Side-chain swaps in a nanobody against a pectinesterase inhibitor domain

The starting design was a nanobody (VHH) modelled against a largely helical face of a pectinesterase inhibitor domain-containing protein from the 50 kb inversion clade.

Target sequence: MEHSTKLFWALVLCVAVMAHQTTALEILKGTNPLIGEVTLRGKSLIDKVCTLSPSRDICVQVLSSDPVKSPNANLKDLAIISLRFAATNASDILTDAKILIDDDNLDPDVQQGLADCKENILDAESQLEDTIAALMVDSEVDAQLWLKAALAAIDTCDASIPGDDDVLSVKSAIFRKLCNIATAVNKLLVNPTKL

Starting nanobody: EVQLVESGGGLVQAGGSLRLFCAASGFTGHAGDMAWLRQAPGKRREWVAYISSGFNTLYADSVRDRFTISRDNAKNTVSLQMNSLKPEDTAIYFCAADFRFFFFDTRSAQEKTHWGQGTQVTVSS

Predicted structure:
Amino acid sequence: MEHSTKLFWALVLCVAVMAHQTTALEILKGTNPLIGEVTLRGKSLIDKVCTLSPSRDICVQVLSSDPVKSPNANLKDLAIISLRFAATNASDILTDAKILIDDDNLDPDVQQGLADCKENILDAESQLEDTIAALMVDSEVDAQLWLKAALAAIDTCDASIPGDDDVLSVKSAIFRKLCNIATAVNKLLVNPTKL
Amino acid sequence: EVQLVESGGGLVQAGGSLRLFCAASGFTGHAGDMAWLRQAPGKRREWVAYISSGFNTLYADSVRDRFTISRDNAKNTVSLQMNSLKPEDTAIYFCAADFRFFFFDTRSAQEKTHWGQGTQVTVSS
């Protein structure tokens, strides 16, 4: 009797714990009845978005980069996270470009190309900040337009850099990948049914 | 010392037009991203229009297609053309420089927003 009673209460406890976990999951599924399977948030949403985005490894790292927002992020949060990550990267490139331009040993044509690239990265950074502003006021059309403008400025910078693989060319390629991730997230924000 | 001075407010009939001006001084360059906000009697201050240093613009839904923001970086001025005015547009209008809607990660990355003292706009029905 004592042994059978312990087994009975152990089974009752296991069923109660499982029922509690099941009920919590059902409540979460029902919290947005309009779009049940597209109300993913946080890690699950990041994983799904990044399967649809270029550079998956970088995408996951970027979208998980905000310790406050990323754990419960929706698509709009992820779009803003990716844009701020790209804007910070642009600031790092600008710091490096200033150092390289001040090198008195540079060929004048190389120095002019670096100066032209710096101006385009400044423009790209400004367009990314305006893209964030557009998302903050739900102007998704403007956000798409200005993110495209940032990518065009990166293309102009790439065309301005003379020579082959240097630090700026590597960082510019990374910056382009970050902007392409932001573009993919922003496209999903406009058409969330494609998740 | 940064100063913003608004002008161009006044009394106008519903359906009329006004143009607000804001002159910014004390910047070592131009005044960053700029905005117009307004505060109606008994209401909180609300954003109306935004213009970046690169001339990208955004408008509140309540003024879209009626108001036009523009800037002159050489003069450090911003203006707000207000058309088809309504009694609900009655407010004190404030100019802001180095304006941002929200800093996602803002700890020490951005300058303080600067505000003018405002100009009254009154729209009579």

Residues are numbered sequentially along each chain, not by an antibody scheme. In the nanobody's CDR2, Y50, S52 and N56 hydrogen-bonded to target D130, and D33 of CDR1 lay nearby. Binder W47, L58 and F101 covered a hydrophobic patch around target V137, while F102 and F104 rested on target M136 and R84, respectively. Nothing was measured in a laboratory: the structures were predicted, and each effect was judged from the computed interface. Each mutant was made from the best design so far, called the parent.

The first mutant combined T57R in CDR2 with F104E in CDR3. T57 had only grazed target D142 and W146, whereas F104 had lain against R84. Predicted affinity rose, and the mutant became the parent. R57 just brushed W146, and E104 formed a salt bridge with target K69. An acid plausibly suited this basic region, although the swap was not tested alone.

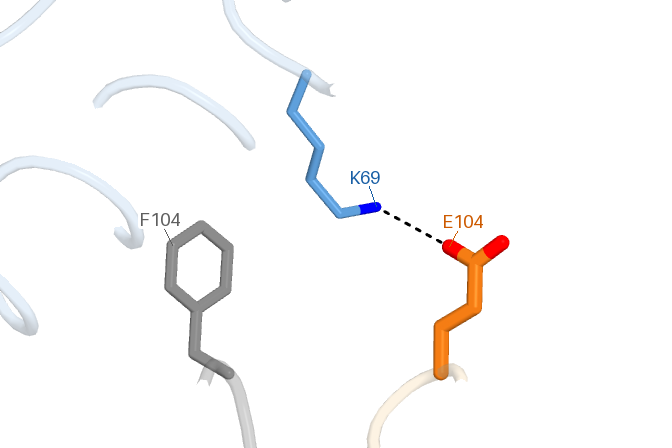
F104E beside target K69, with the old side chain gray, the new one orange and target residues blue. Only one of the repeated predictions is pictured each time, with dashes for its possible hydrogen bonds; the discussion ignores those that don't recur across predictions.

Next came S53T and R57I, both in CDR2. S53 had made no lasting contact, and R57 had only skimmed target W146. The pair was expected to enhance affinity and was carried forward. T53 now lightly touched target S126, as I57 did D142 and W146. Such marginal contacts did not explain the gain.

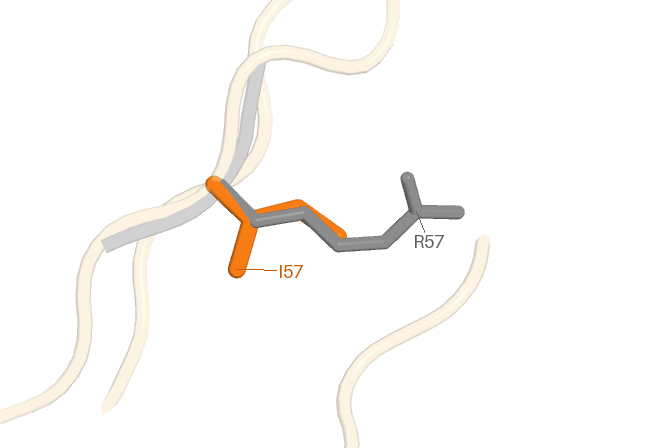
R57I, with no target residue near enough to be drawn.

N56I replaced an asparagine that hydrogen-bonded to target Q127, D130 and W146 and also packed against the latter two. This mutant was predicted to bind far worse and was set aside. It could not be placed reliably on the target, probably because isoleucine, though similar in size, has no amide to make those bonds.

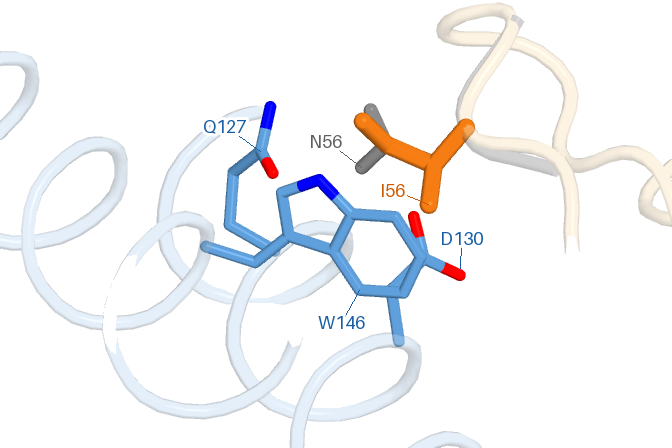
N56I laid onto the parent's pose, with target Q127, D130 and W146.

In CDR3, R100H exchanged an arginine that formed a salt bridge with target E129. Predicted affinity was essentially unchanged, so the parent stayed. H100 made no persistent contact, while binder F103 settled against target R84. Either the salt bridge contributed little or the new packing offset its loss.

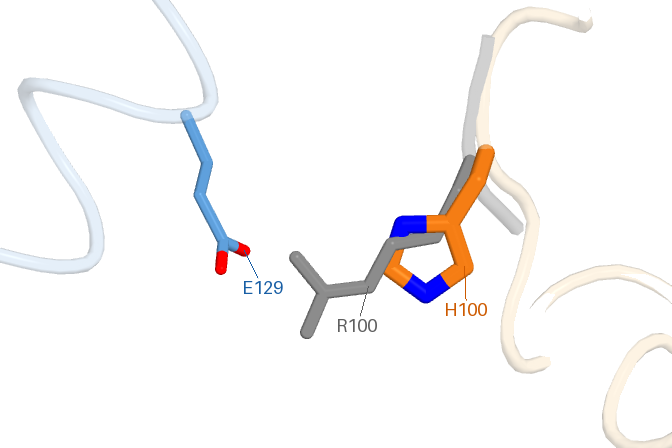
R100H near target E129.

S52N and N56M together altered the serine bonded to target D130 and the asparagine bonded to Q127, D130 and W146. Predicted affinity fell steeply, and neither swap was kept. No dependable pose emerged. Methionine could not reproduce the amide's hydrogen bonds, and a longer residue at 52 may have crowded the site, but their shares could not be separated.

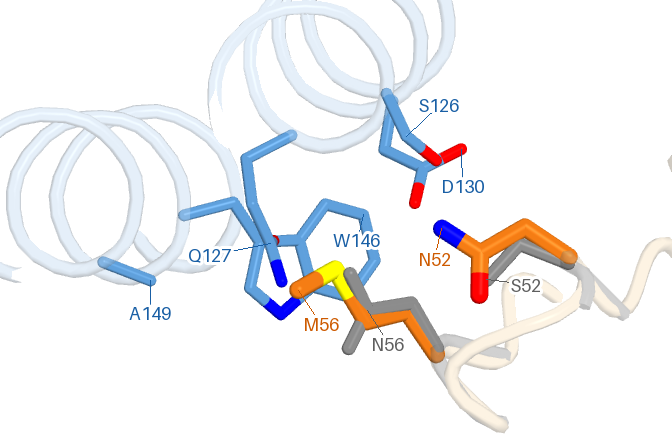
S52N and N56M on the parent's pose, with target S126, Q127, D130, W146 and A149.

Another mutant, S52T with N56I, changed the same partners of target D130. It was expected to reduce affinity greatly and was dropped. Its position on the target was uncertain. Threonine retained a hydroxyl, but N56I had caused a large predicted loss by itself, so little could be inferred about position 52.

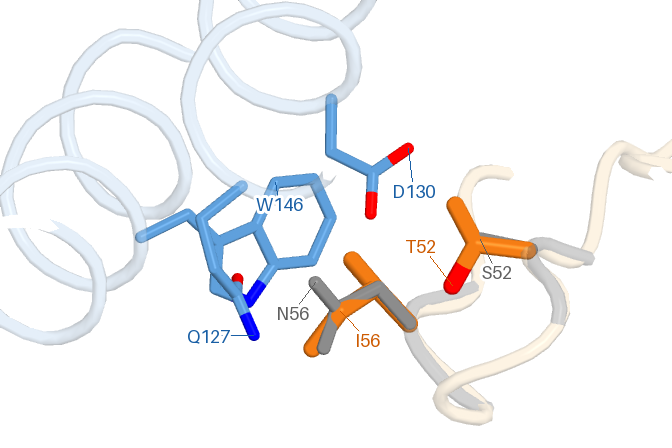
S52T and N56I on the parent's pose, with target Q127, D130 and W146.

N56Y was paired with R100I, replacing the asparagine at target Q127, D130 and W146 and the arginine at E129. Much weaker binding was predicted, and the parent was retained. The nanobody adopted a different pose: Y56 lay against target F85, T88, N89 and D92 and hydrogen-bonded to N89, while I100 met D96, I99 and L100. The tyrosine may not have fitted the original site, and contacts elsewhere apparently did not compensate.

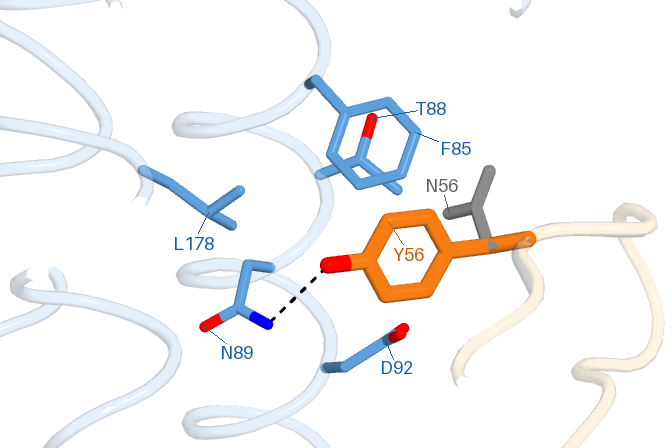
N56Y in the mutant's pose, with target F85, T88, N89, D92 and L178.

Y50P swapped a CDR2 tyrosine that hydrogen-bonded to target D130 and leaned on A133. A large fall in predicted affinity followed, so Y50 stayed. The mutant had no well-defined pose. Proline offers neither a hydroxyl nor an aromatic surface, and it may also have distorted the local backbone.

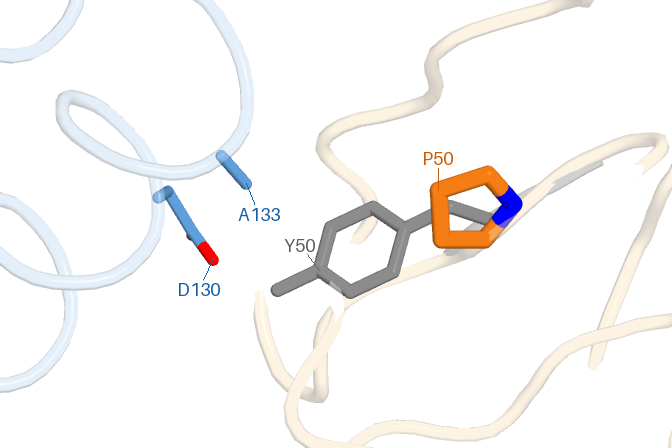
Y50P on the parent's pose, with target D130 and A133.

L58F in CDR2 came with F103V in CDR3. L58 had nestled among target A133, A134, V137, D142 and W146, whereas F103 had no consistent partner. The mutant was predicted to bind far worse and was discarded. No trustworthy placement was found. A rigid ring may have overfilled the space that leucine occupied, though an effect of F103V could not be excluded.

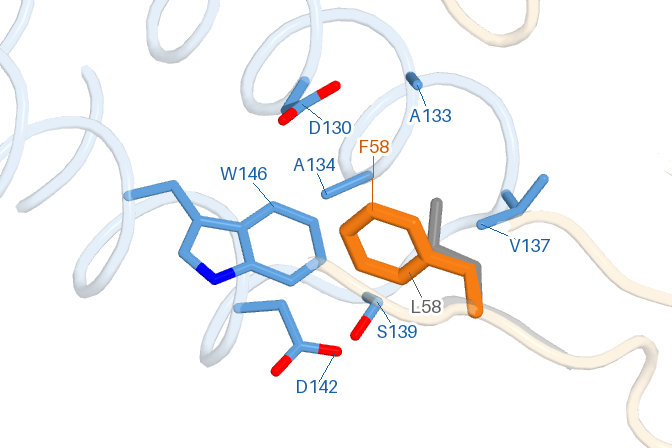
L58F on the parent's pose, among target residues including A133, A134, V137 and W146.

N56W put tryptophan in place of the amide bonded to target Q127, D130 and W146. Predicted affinity dropped sharply, leaving the parent in place. The complex could not be modelled with confidence. Since branched, flexible and aromatic replacements had all accompanied large losses, the site probably required asparagine's compact shape and its ability to both donate and accept hydrogen bonds.

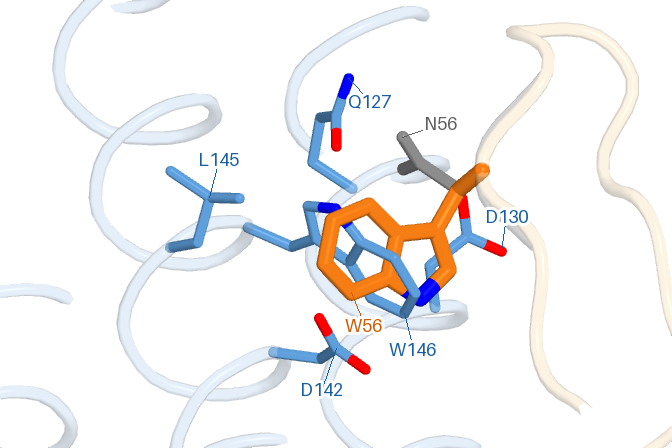
N56W on the parent's pose, with target Q127, D130, D142, L145 and W146.

In CDR1, D33S replaced an aspartate lying close to target D130. This swap was expected to enhance affinity greatly, and the mutant became the parent. S33 made only glancing contact with D130, while binder F103 gained packing against target K69 and I80. The likely benefit was relief of repulsion: a small neutral residue removed a negative charge beside the carboxylate on which the CDR2 hydrogen bonds converged.

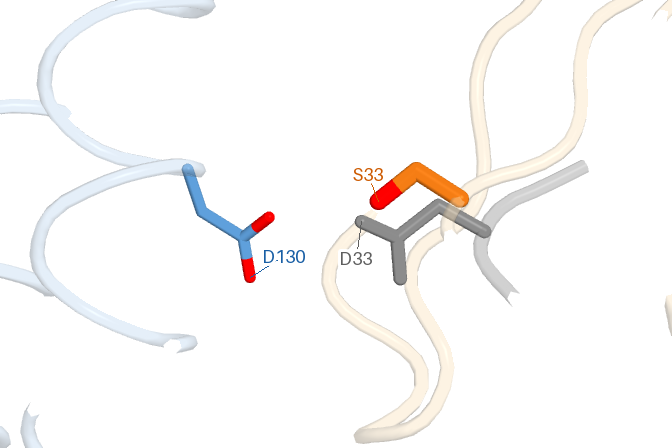
D33S beside target D130.

F102H and T106Q both lay in CDR3, where F102 by then only brushed target M136 and T106 had no regular contact. Predicted affinity held level, and the swaps were not adopted. H102 likewise brushed M136, and Q106 found no partner, suggesting that both positions were peripheral.

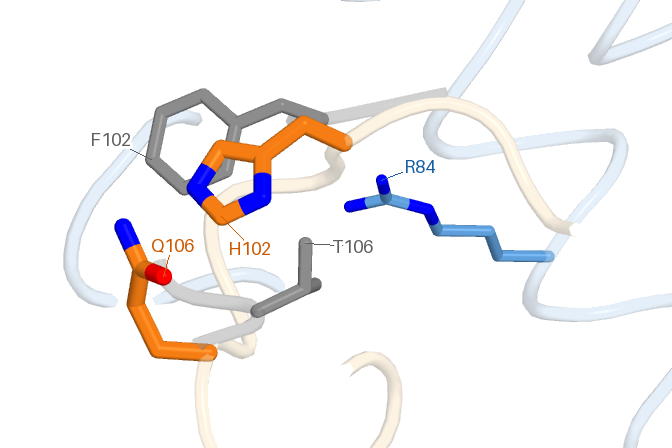
F102H and T106Q, with target R84.

I57R returned arginine to a CDR2 position where isoleucine grazed target D142 and W146. The mutant was predicted to bind about as well as the parent, which was kept. R57 scarcely reached W146. This hinted that S53T had supplied the earlier gain shared with R57I, although the parent had since acquired D33S.

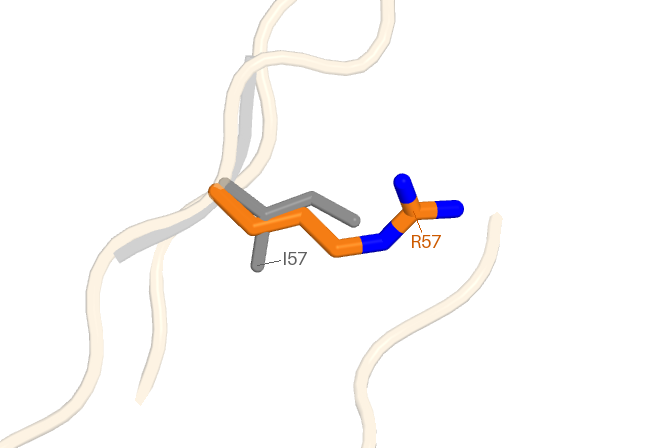
I57R, with no target residue within drawing distance.

F101L and Q110L were combined in CDR3. F101 had covered target A133, M136 and V137, while Q110 had no stable contact. Predicted affinity fell, and the pair was rejected. L101 reached only A133, L110 remained unengaged, and the pose shifted. Binder Y50 now packed against target D130 instead of A133, and F102 moved onto A133 and M136, but L58 lost target D142 and F103 lost K69. Leucine probably covered the hydrophobic patch less fully than the ring, though Q110L may have contributed.

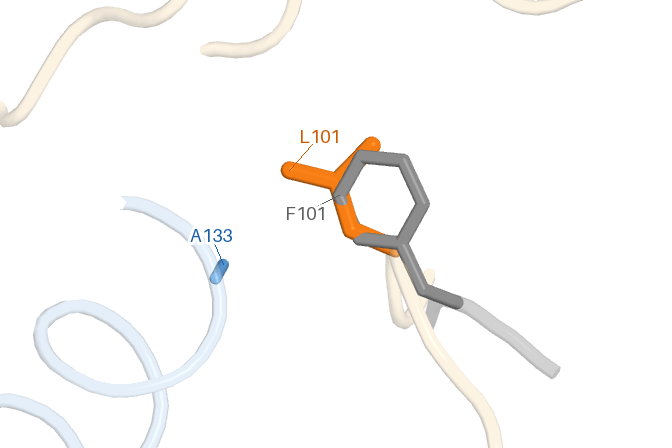
F101L in the mutant's pose, with target A133.

I57T restored the starting threonine in place of the isoleucine at the fringe of target D142 and W146. No appreciable change in affinity was predicted, and I57 remained. T57 made only faint contact with W146. With hydrophobic, charged and small polar residues faring alike, this side chain seemed to matter little.

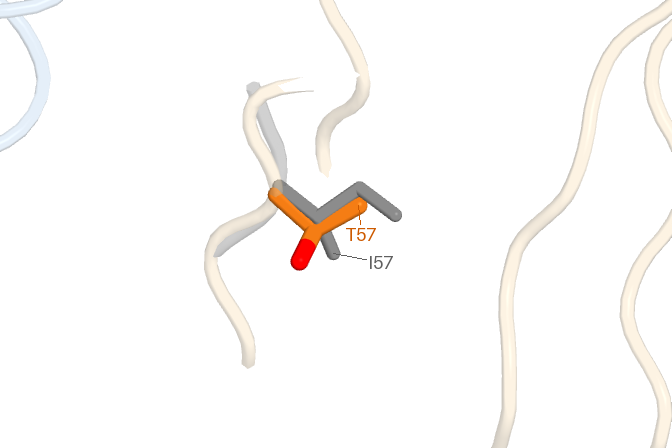
I57T, with no target residue close enough to show.

N56I with L58D changed both the asparagine bonded to target Q127, D130 and W146 and the leucine set among A133, A134, V137, D142 and W146. The swaps were expected to reduce affinity severely and were not retained. No reliable pose was obtained. N56I could account for this alone, although a carboxylate on a hydrophobic patch beside target D142 was probably also unfavorable.

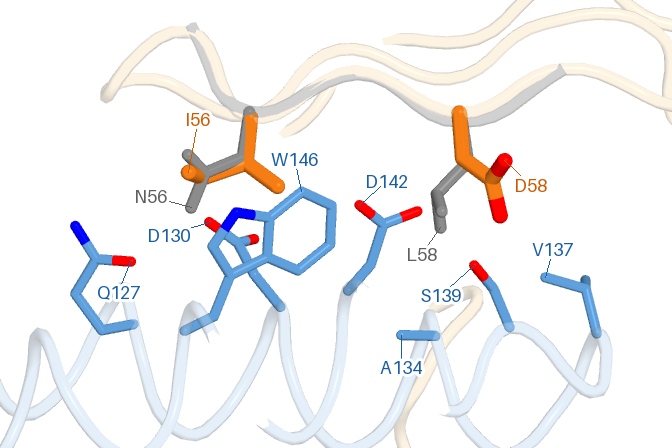
N56I and L58D on the parent's pose, with target residues including Q127, D130, V137, D142 and W146.

The best design overall was the parent established by D33S. It differed from the start by D33S, S53T, T57I and F104E, and was predicted to bind far better, with a confidently modelled interface.

Final nanobody: EVQLVESGGGLVQAGGSLRLFCAASGFTGHAGSMAWLRQAPGKRREWVAYISTGFNILYADSVRDRFTISRDNAKNTVSLQMNSLKPEDTAIYFCAADFRFFFEDTRSAQEKTHWGQGTQVTVSS

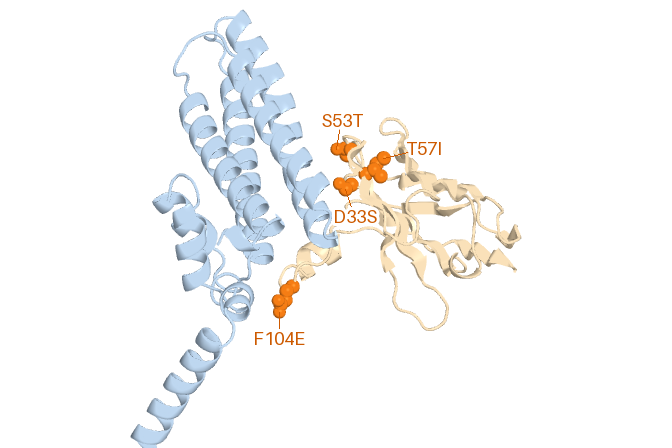
The final complex, with the target pale blue, the nanobody pale orange and side chains that differ from the start as orange spheres.

Against this target, the predictions favored a binder that surrounded target D130 with neutral hydrogen-bonding groups: tyrosine at 50, serine at 52 and asparagine at 56, which also engaged target Q127 and W146. Beside them, binder position 33 was better small and uncharged than acidic. They also favored hydrophobic cover of the patch around target A133 and V137 by binder W47, L58 and an aromatic F101, with F103 reaching target K69 and I80, and D105 meeting V68. Binder T53 and E104 accompanied gains but were never isolated, and the E104 salt bridge was not among the final contacts. Binder positions 57, 100, 102 and 106 appeared to allow some variation. The predictions argued against a negative charge near target D130, proline at 50 and every tested replacement of N56, and, less certainly because the swaps were paired, against a bulkier or charged residue at 58 or a smaller one at 101.